# Side-chain recognition between a minibinder and an N-acetyltransferase

A tryptophan set in a loop stands out among the many charged residues at this site on an N-acetyltransferase from Actinomycetes. The designed partner was a 67-residue minibinder with two helices facing the site. All structures and binding effects described here were predicted by computation, and none was measured at the bench.

Target sequence: MLPRMSNDWVIRNVEPADAAGVLAAFSSCPEMSRQGRVTNLAEARAYIDWLLAEDREARVAAQPVGGAVFSLVAATLDRANRSAWVFYWAHREARGQGITSRLVREFADELLGTGVERLELGYRLNNPASARVAEAAGFIVEGIERGKFLIDGVRVDAAVAARLTSDPWPGDQESPQRPCASATHRFT

Starting binder and first lead: LTGAEKEEHRRKRTERFDILWELKKDMKKKYDATHKKFGNDDDELAKVWRAYDKKRMAVVRALEPYR

Predicted starting complex, target first:
């Protein structure tokens, strides 16, 4: 169903011509309906138009425009508070490969680097993949919304998490200055 | 960073945020006008989006040191 995913995808802005790829992702499994109603090409186009609003940002991990869409991350921005509510999803066949984690981390870094000061998201506690994506992108849990969702007759808890500009950025720990005996007490 | 350097970096990022917001507003106006004139013509709509994205990336690059 999904094309081979080696090195022929990029992180880029979503465009209207991605409607078929977005539809394919929403059709990839039943739980995608929790992300919105996208059951035909017109609805996929409307979803993309919604993402292109002036108070939203969106990026995809995808082949060049017109090709497969593997994952999407987006945010609704609050201009007055310089904050953003982030959400993300992946085509079923693109999951478990680190694609969404890389996409969400790069998106979060870009927003914080360009003046958003607080990012927020939520995920169900019965979704450990989404938790790992949030953690890898530097989000820190701030609380649990007990029983927030009713799924198949069961109350499901949700975590709420945030990342601030002032938090450590996930990539910064990978390239510290080399330790040495003569290093100063404080280097950076 | 020193406290003064952190405050300067924050001021630069705030300026960048406002610039980017206004660029997105302008893009949305052009997108809507293009859609009205040409309908769902993906090539014409892509021209609007890609012109905006070029400007956005220039702003992001110009302010990289203030991340």
């Amino acid at each position: 169903m999904l094309p081979r995913m080696s090195n022929d995808w990029v992180i880029r802005n979503v465009e209207p011509a991605d409607a078929a790829g977005v539809l394919a992702a929403f059709s990839s499994c039943p739980e995608m309906s929790r992300q919105g109603r996208v059951t035909n090409l017109a609805e996929a186009r409307a979803y993309i138009d919604w993402l292109l609003a002036e108070d939203r940002e969106a990026r995809v991990a995808a082949q060049p425009v017109g090709g497969a869409v593997f994952s999407l991350v987006a945010a609704t921005l609050d201009r007055a508070n310089r904050s953003a509510w982030v959400f993300y999803w992946a085509h079923r066949e693109a999951r478990g490969q680190g694609i969404t984690s890389r996409l969400v981390r790069e998106f979060a870094d870009e927003l914080l680097g360009t003046g958003v000061e607080r990012l927020e998201l939520g995920y169900r506690l019965n979704n450990p993949a989404s938790a790992r994506v949030a953690e890898a992108a530097g989000f820190i849990v701030e609380g649990i919304e007990r029983g927030k969702f009713l799924i198949d007759g069961v109350r499901v808890d949700a975590a709420v998490a945030a990342r601030l500009t002032s938090d450590p950025w996930p990539g910064d720990q990978e390239s510290p200055q080399r330790p040495c005996a003569s290093a100063t007490h404080r280097f950076t | 960073l020193t406290g003064a350097e952190k405050e300067e970096h924050r001021r630069k990022r705030t300026e960048r945020f406002d610039i980017l917001w206004e660029l997105k507003k302008d893009m949305k106006k052009k997108y809507d006008a293009t859609h009205k004139k040409f309908g769902n013509d993906d090539d014409e709509l892509a021209k609007v989006w890609r012109a905006y994205d070029k400007k956005r990336m220039a702003v992001v690059r110009a302010l990289e040191p203030y991340r």

## 1. N40G

N40G removed the side chain of the binder's loop residue Asn40, which rested against target Arg45. The variant was level with the current lead by the score and was set aside. Gly40 hydrogen-bonded to Arg45 through its backbone, perhaps making up for the lost packing.

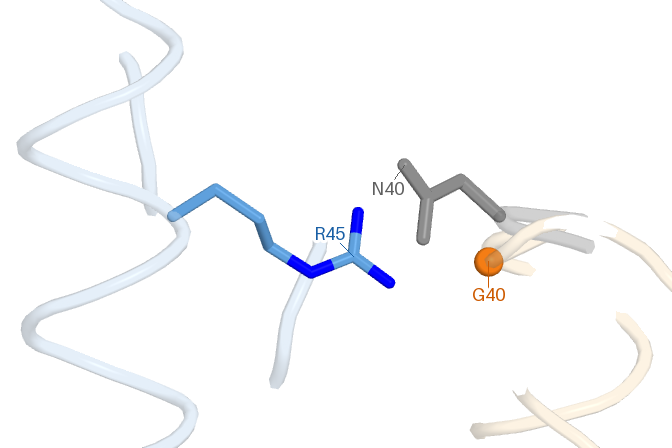
N40G beside target Arg45, with the old side chain in gray, the new residue in orange and the target in blue. Here and below, any dashes link polar atoms that lie close in one sampled model; the discussion ignores those that don't recur across predictions.

## 2. A51E

Ala51, on the binder's second helix, had no persistent target contact before A51E made it acidic. By the score, the result was inferior. Glu51 found no partner either, so the contacts did not explain the decline.

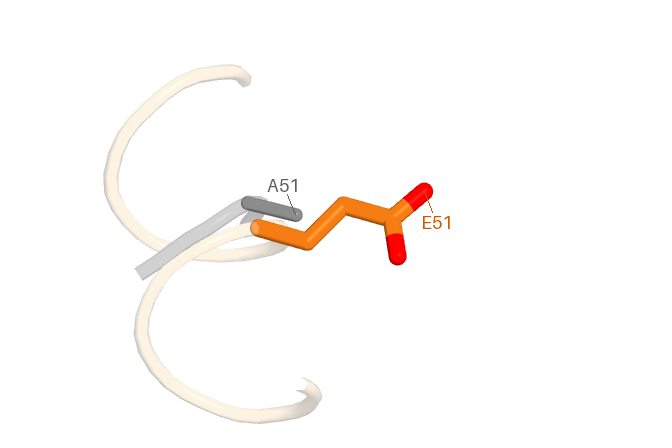
A51E, with no target residue near enough to be drawn.

## 3. T14L and K25E

T14L and K25E altered the binder's first helix, where Thr14 hydrogen-bonded to and leaned on target Arg82, and Lys25 grazed target Glu54. The score was essentially unchanged, and the current lead stood.

Leu14 lay against target Arg82, Gly115 and Glu117, Glu25 met target Glu54, and binder Asp18 gained a salt bridge to Arg82. These gains may have offset the lost hydrogen bond.

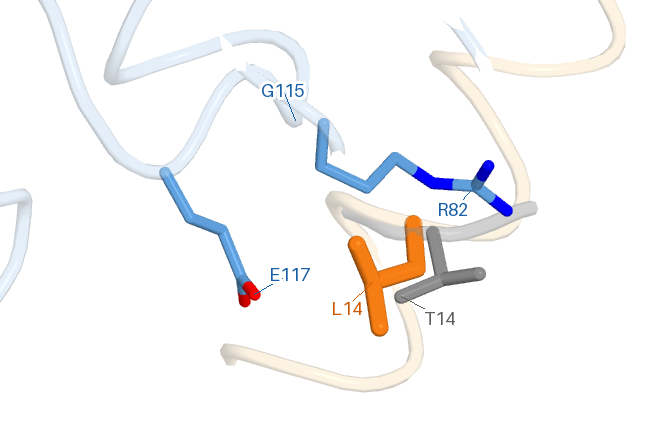
T14L with target Arg82, Gly115 and Glu117.

## 4. F17D

F17D replaced the binder's first-helix Phe17, which nestled among target Arg79, Arg82, Gly115 and Val116 and shared a backbone hydrogen bond with target Thr114. This variant was far inferior by the score.

Asp17 formed a salt bridge with Arg79 and touched Gly115, but binder Glu22 lost its own bridge to Arg79 and binder Thr14 its packing against Arg82. A small carboxylate probably could not replace a ring covering the arginine stems and the nearby valine.

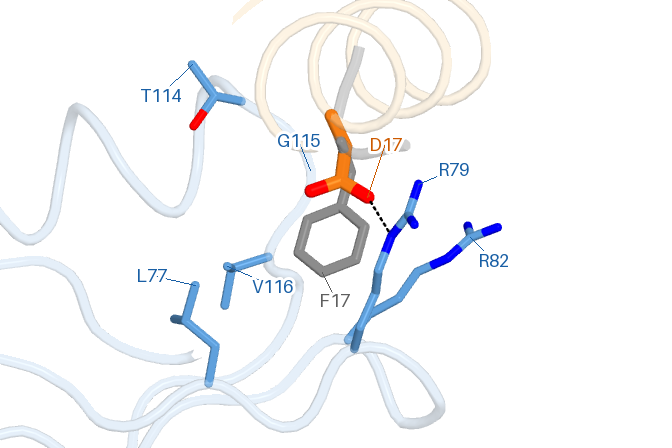
F17D among target Leu77, Arg79, Arg82, Thr114, Gly115 and Val116.

## 5. K28R and R67V

K28R changed the binder's first-helix Lys28, which only brushed target Leu52 and Ala53. R67V changed its terminal Arg67, which lay against target Trp169 and paired with target Asp172. The combination proved superior by the score and became the current lead.

Arg28 engaged target Asp49 through a salt bridge and a hydrogen bond to its backbone, while Val67 settled against target Gly113 and Trp169. Binder Leu45 gained contact with target Pro16, and binder Tyr31 lost its hydrogen bond to Asp49. Arginine can donate hydrogen bonds in several directions, and valine suits an aromatic surface, so either edit could have been responsible.

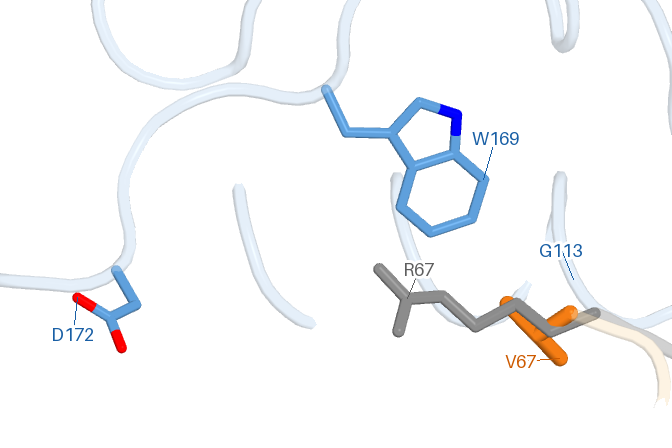
R67V with target Gly113, Trp169 and Asp172.

## 6. F17D and L63P

F17D again removed the binder's ring from target Arg79, Arg82, Gly115 and Val116, while L63P replaced a second-helix leucine touching target Thr114. The score placed this variant as far inferior to the current lead.

No reliable bound arrangement emerged, so new contacts could not be assigned. F17D had been costly alone, and proline may have compounded the damage by disrupting the helix.

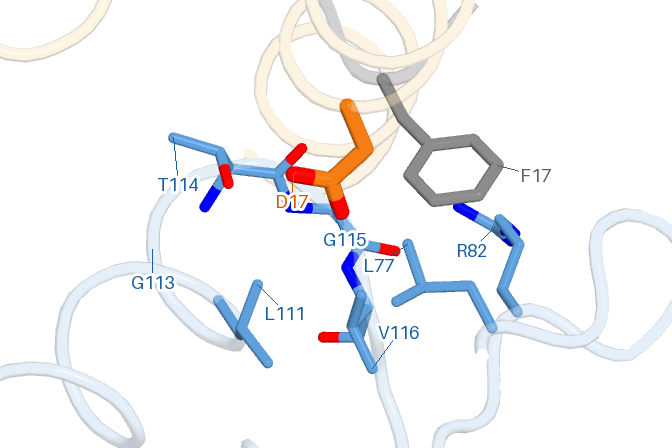
F17D, with the variant laid onto the earlier design's pose, near target Leu77, Arg82, Thr114 and Val116.

## 7. R50H

The binder's second-helix Arg50, salt-bridged to target Glu15, was shortened by R50H. Variant and current lead were comparable by the score, and arginine stayed. His50 hydrogen-bonded to the same glutamate, suggesting that a polar partner sufficed there.

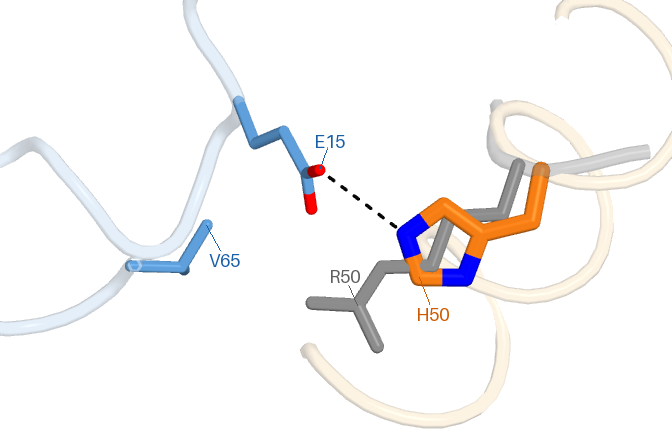
R50H with target Glu15 and Val65.

## 8. R13M and F17Y

R13M replaced a first-helix arginine resting on target Gly113, and F17Y added a hydroxyl to the binder's ring among target Arg79, Arg82, Gly115 and Val116. Together they were inferior by the score.

Tyr17 kept those neighbours, and Met13 stretched along target Gly113, Thr114 and Gly115. Binder Arg28 reached target Ala53, while binder Val67 left Gly113. Burying a hydroxyl or losing a positive charge may have been unfavorable, but neither edit was tried alone.

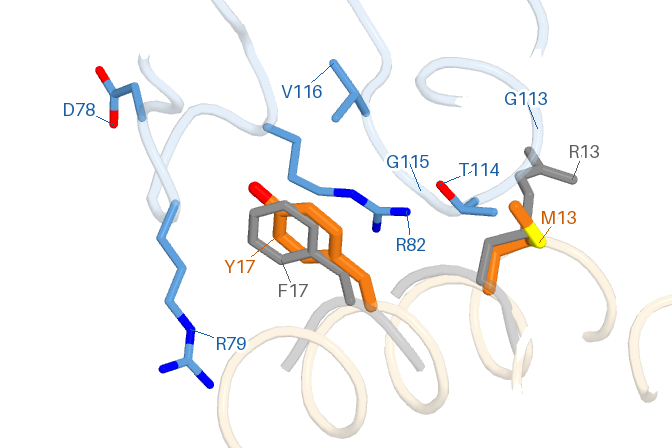
F17Y and R13M near target Arg79, Arg82, Gly113, Thr114, Gly115 and Val116.

## 9. W21E and V67L

The binder's first-helix Trp21 covered target Asp55, Leu77 and Arg79, and its Val67 touched target Gly113 and Trp169. With W21E and V67L, the design was far inferior by the score.

Glu21 merely skimmed target Thr114, and Leu67 kept only Trp169. Binder Asp18 and Glu22 lost their bridges to Arg79, and binder Arg28 its bond to the backbone of target Asp49. Removal of the broad indole ring was the likelier cause, though the edits were not separated.

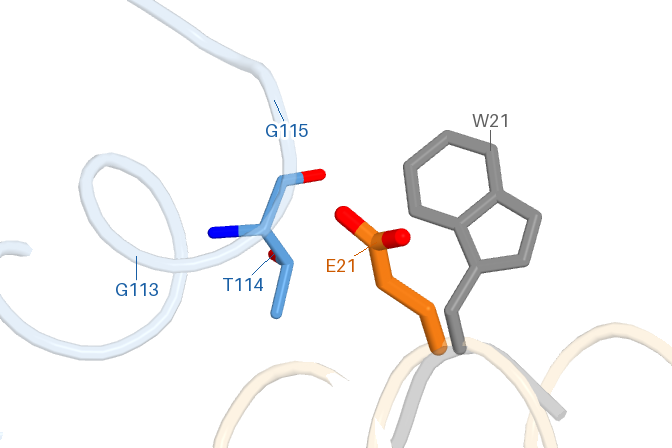
W21E, with the old binder laid onto the new pose, near target Gly113, Thr114 and Gly115.

## 10. T14R and R28Y

T14R replaced the binder threonine hydrogen-bonded to target Arg82, and R28Y the binder arginine holding target Asp49. By the score, this pair was inferior by a wide margin.

Tyr28 lay against target Ala53 and Glu54, giving up Asp49. Arg14 bonded to Arg82 through backbone but brought like charges together, and it bridged to target Glu117 as binder Arg10 lost that pairing. Either the repulsion or the departure from Asp49 could have outweighed polar contacts gained elsewhere.

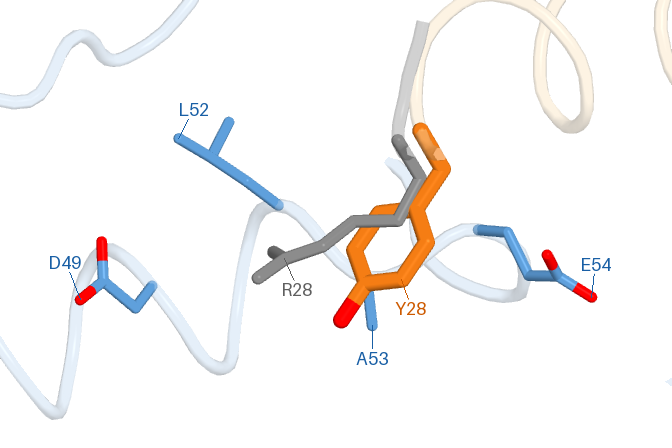
R28Y with target Asp49, Leu52, Ala53 and Glu54.

## 11. R16E

R16E reversed the charge of the binder's first-helix Arg16, which in the current lead scarcely reached target Thr114. The score showed no real difference, and the edit was not kept. Glu16 made no lasting target contact, suggesting that charge mattered little here.

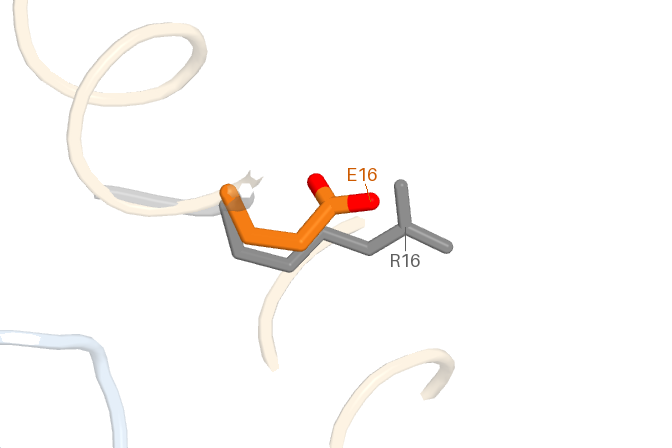
R16E, with no target residue within drawing range.

## 12. T14D

T14D put an acid in place of binder Thr14, which touched and hydrogen-bonded to target Arg82. The variant came out inferior by the score.

Asp14 formed a salt bridge with Arg82 but also sat close to target Glu117. Repulsion there, or aspartate's low helix propensity, may have cost more than the bridge returned.

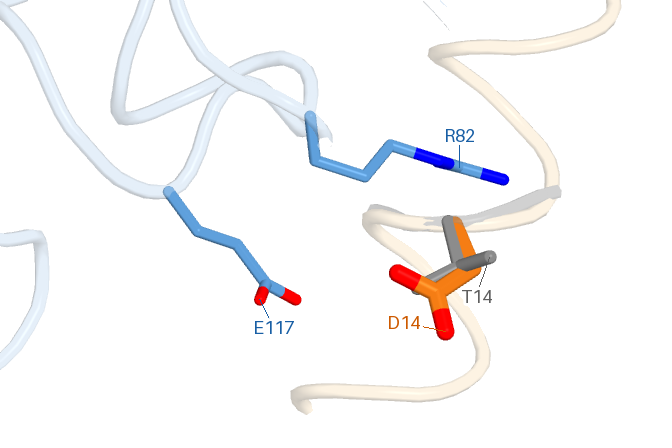
T14D with target Arg82 and Glu117.

## 13. R56K

On the binder's second helix, Arg56 paired with target Glu110 close to the like charge of target Arg59. R56K preserved the charge and was inferior by the score.

Lys56 bridged to target Glu57 as well as Glu110, still near Arg59, so its own contacts offered no clear explanation. Shifts elsewhere may have mattered, including binder Arg13 replacing binder Arg10 as the partner of target Glu117.

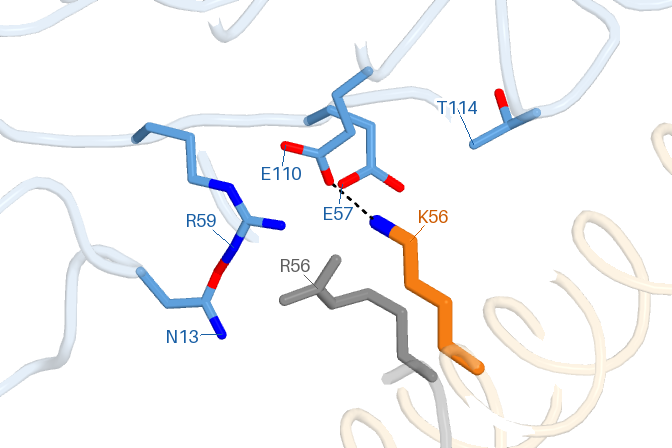
R56K with target Asn13, Glu57, Arg59, Glu110 and Thr114.

## 14. W49L

W49L trimmed the binder's second-helix Trp49, which spanned target Asn13, Glu15 and Leu52. Superior by the score, this variant took over as the current lead.

Leu49 retained Glu15 and Leu52. New hydrogen bonds joined binder Arg28 to the backbone of target Leu52, and binder Tyr52 to target Glu57. The smaller side chain may have let its neighbours settle closer to the target.

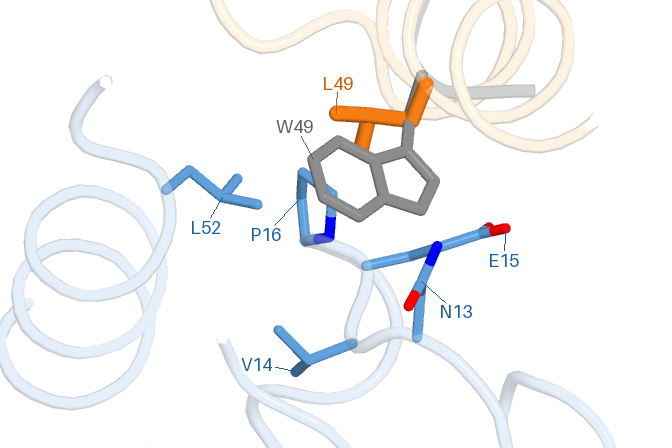
W49L with target Asn13, Val14, Glu15, Pro16 and Leu52.

## 15. R16G

R16G removed the side chain of binder Arg16, in only glancing contact with target Thr114. The result was superior by the score, and the edit was kept.

Gly16 touched Thr114 just as lightly, leaving the gain unexplained by contacts. Since glutamate had made no difference, reduced bulk was a more plausible cause than loss of positive charge, although glycine usually destabilizes helices.

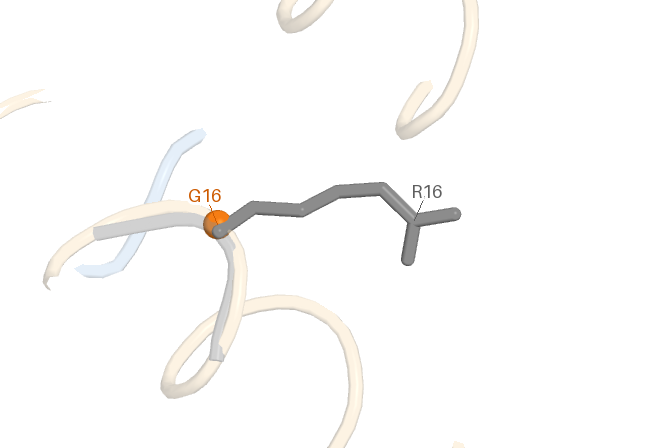
R16G, with no target residue close enough to appear.

## What the target favored

The best design carried K28R, R67V, W49L and R16G. It was far superior to the start by the score, and its interface was predicted with confidence.

Final binder: LTGAEKEEHRRKRTEGFDILWELKKDMRKKYDATHKKFGNDDDELAKVLRAYDKKRMAVVRALEPYV

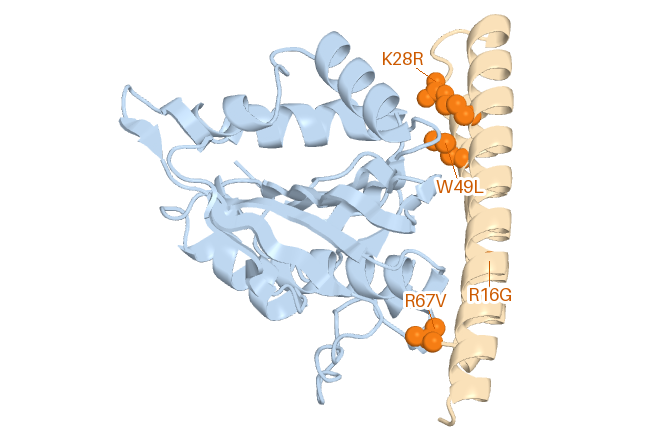
The final complex, with the target pale blue, the binder pale orange and side chains that differ from the start as orange spheres.

The predictions favored an aromatic centre on the binder's first helix: Phe17 against target Leu77, Arg79, Arg82, Gly115 and Val116, with binder Trp21 alongside. Charged binder residues surrounded it, with Asp18 and Glu22 meeting target Arg79, Lys24 meeting target Glu57, and Arg28 meeting target Asp49. At binder position 56, facing target Glu110, arginine was preferred to lysine.

Elsewhere the predictions favored smaller binder residues: leucine at 49, glycine at 16 and valine at 67, the last against target Trp169. Support for binder Trp21, Arg28 and Val67 came only from paired edits.

The clearest thing to avoid for predicted binding was an acid in place of binder Phe17, and probably of Trp21. Aspartate at binder position 14 and glutamate at 51 were also disfavored. A new salt bridge was no assurance of improvement when it sacrificed packing or brought like charges together.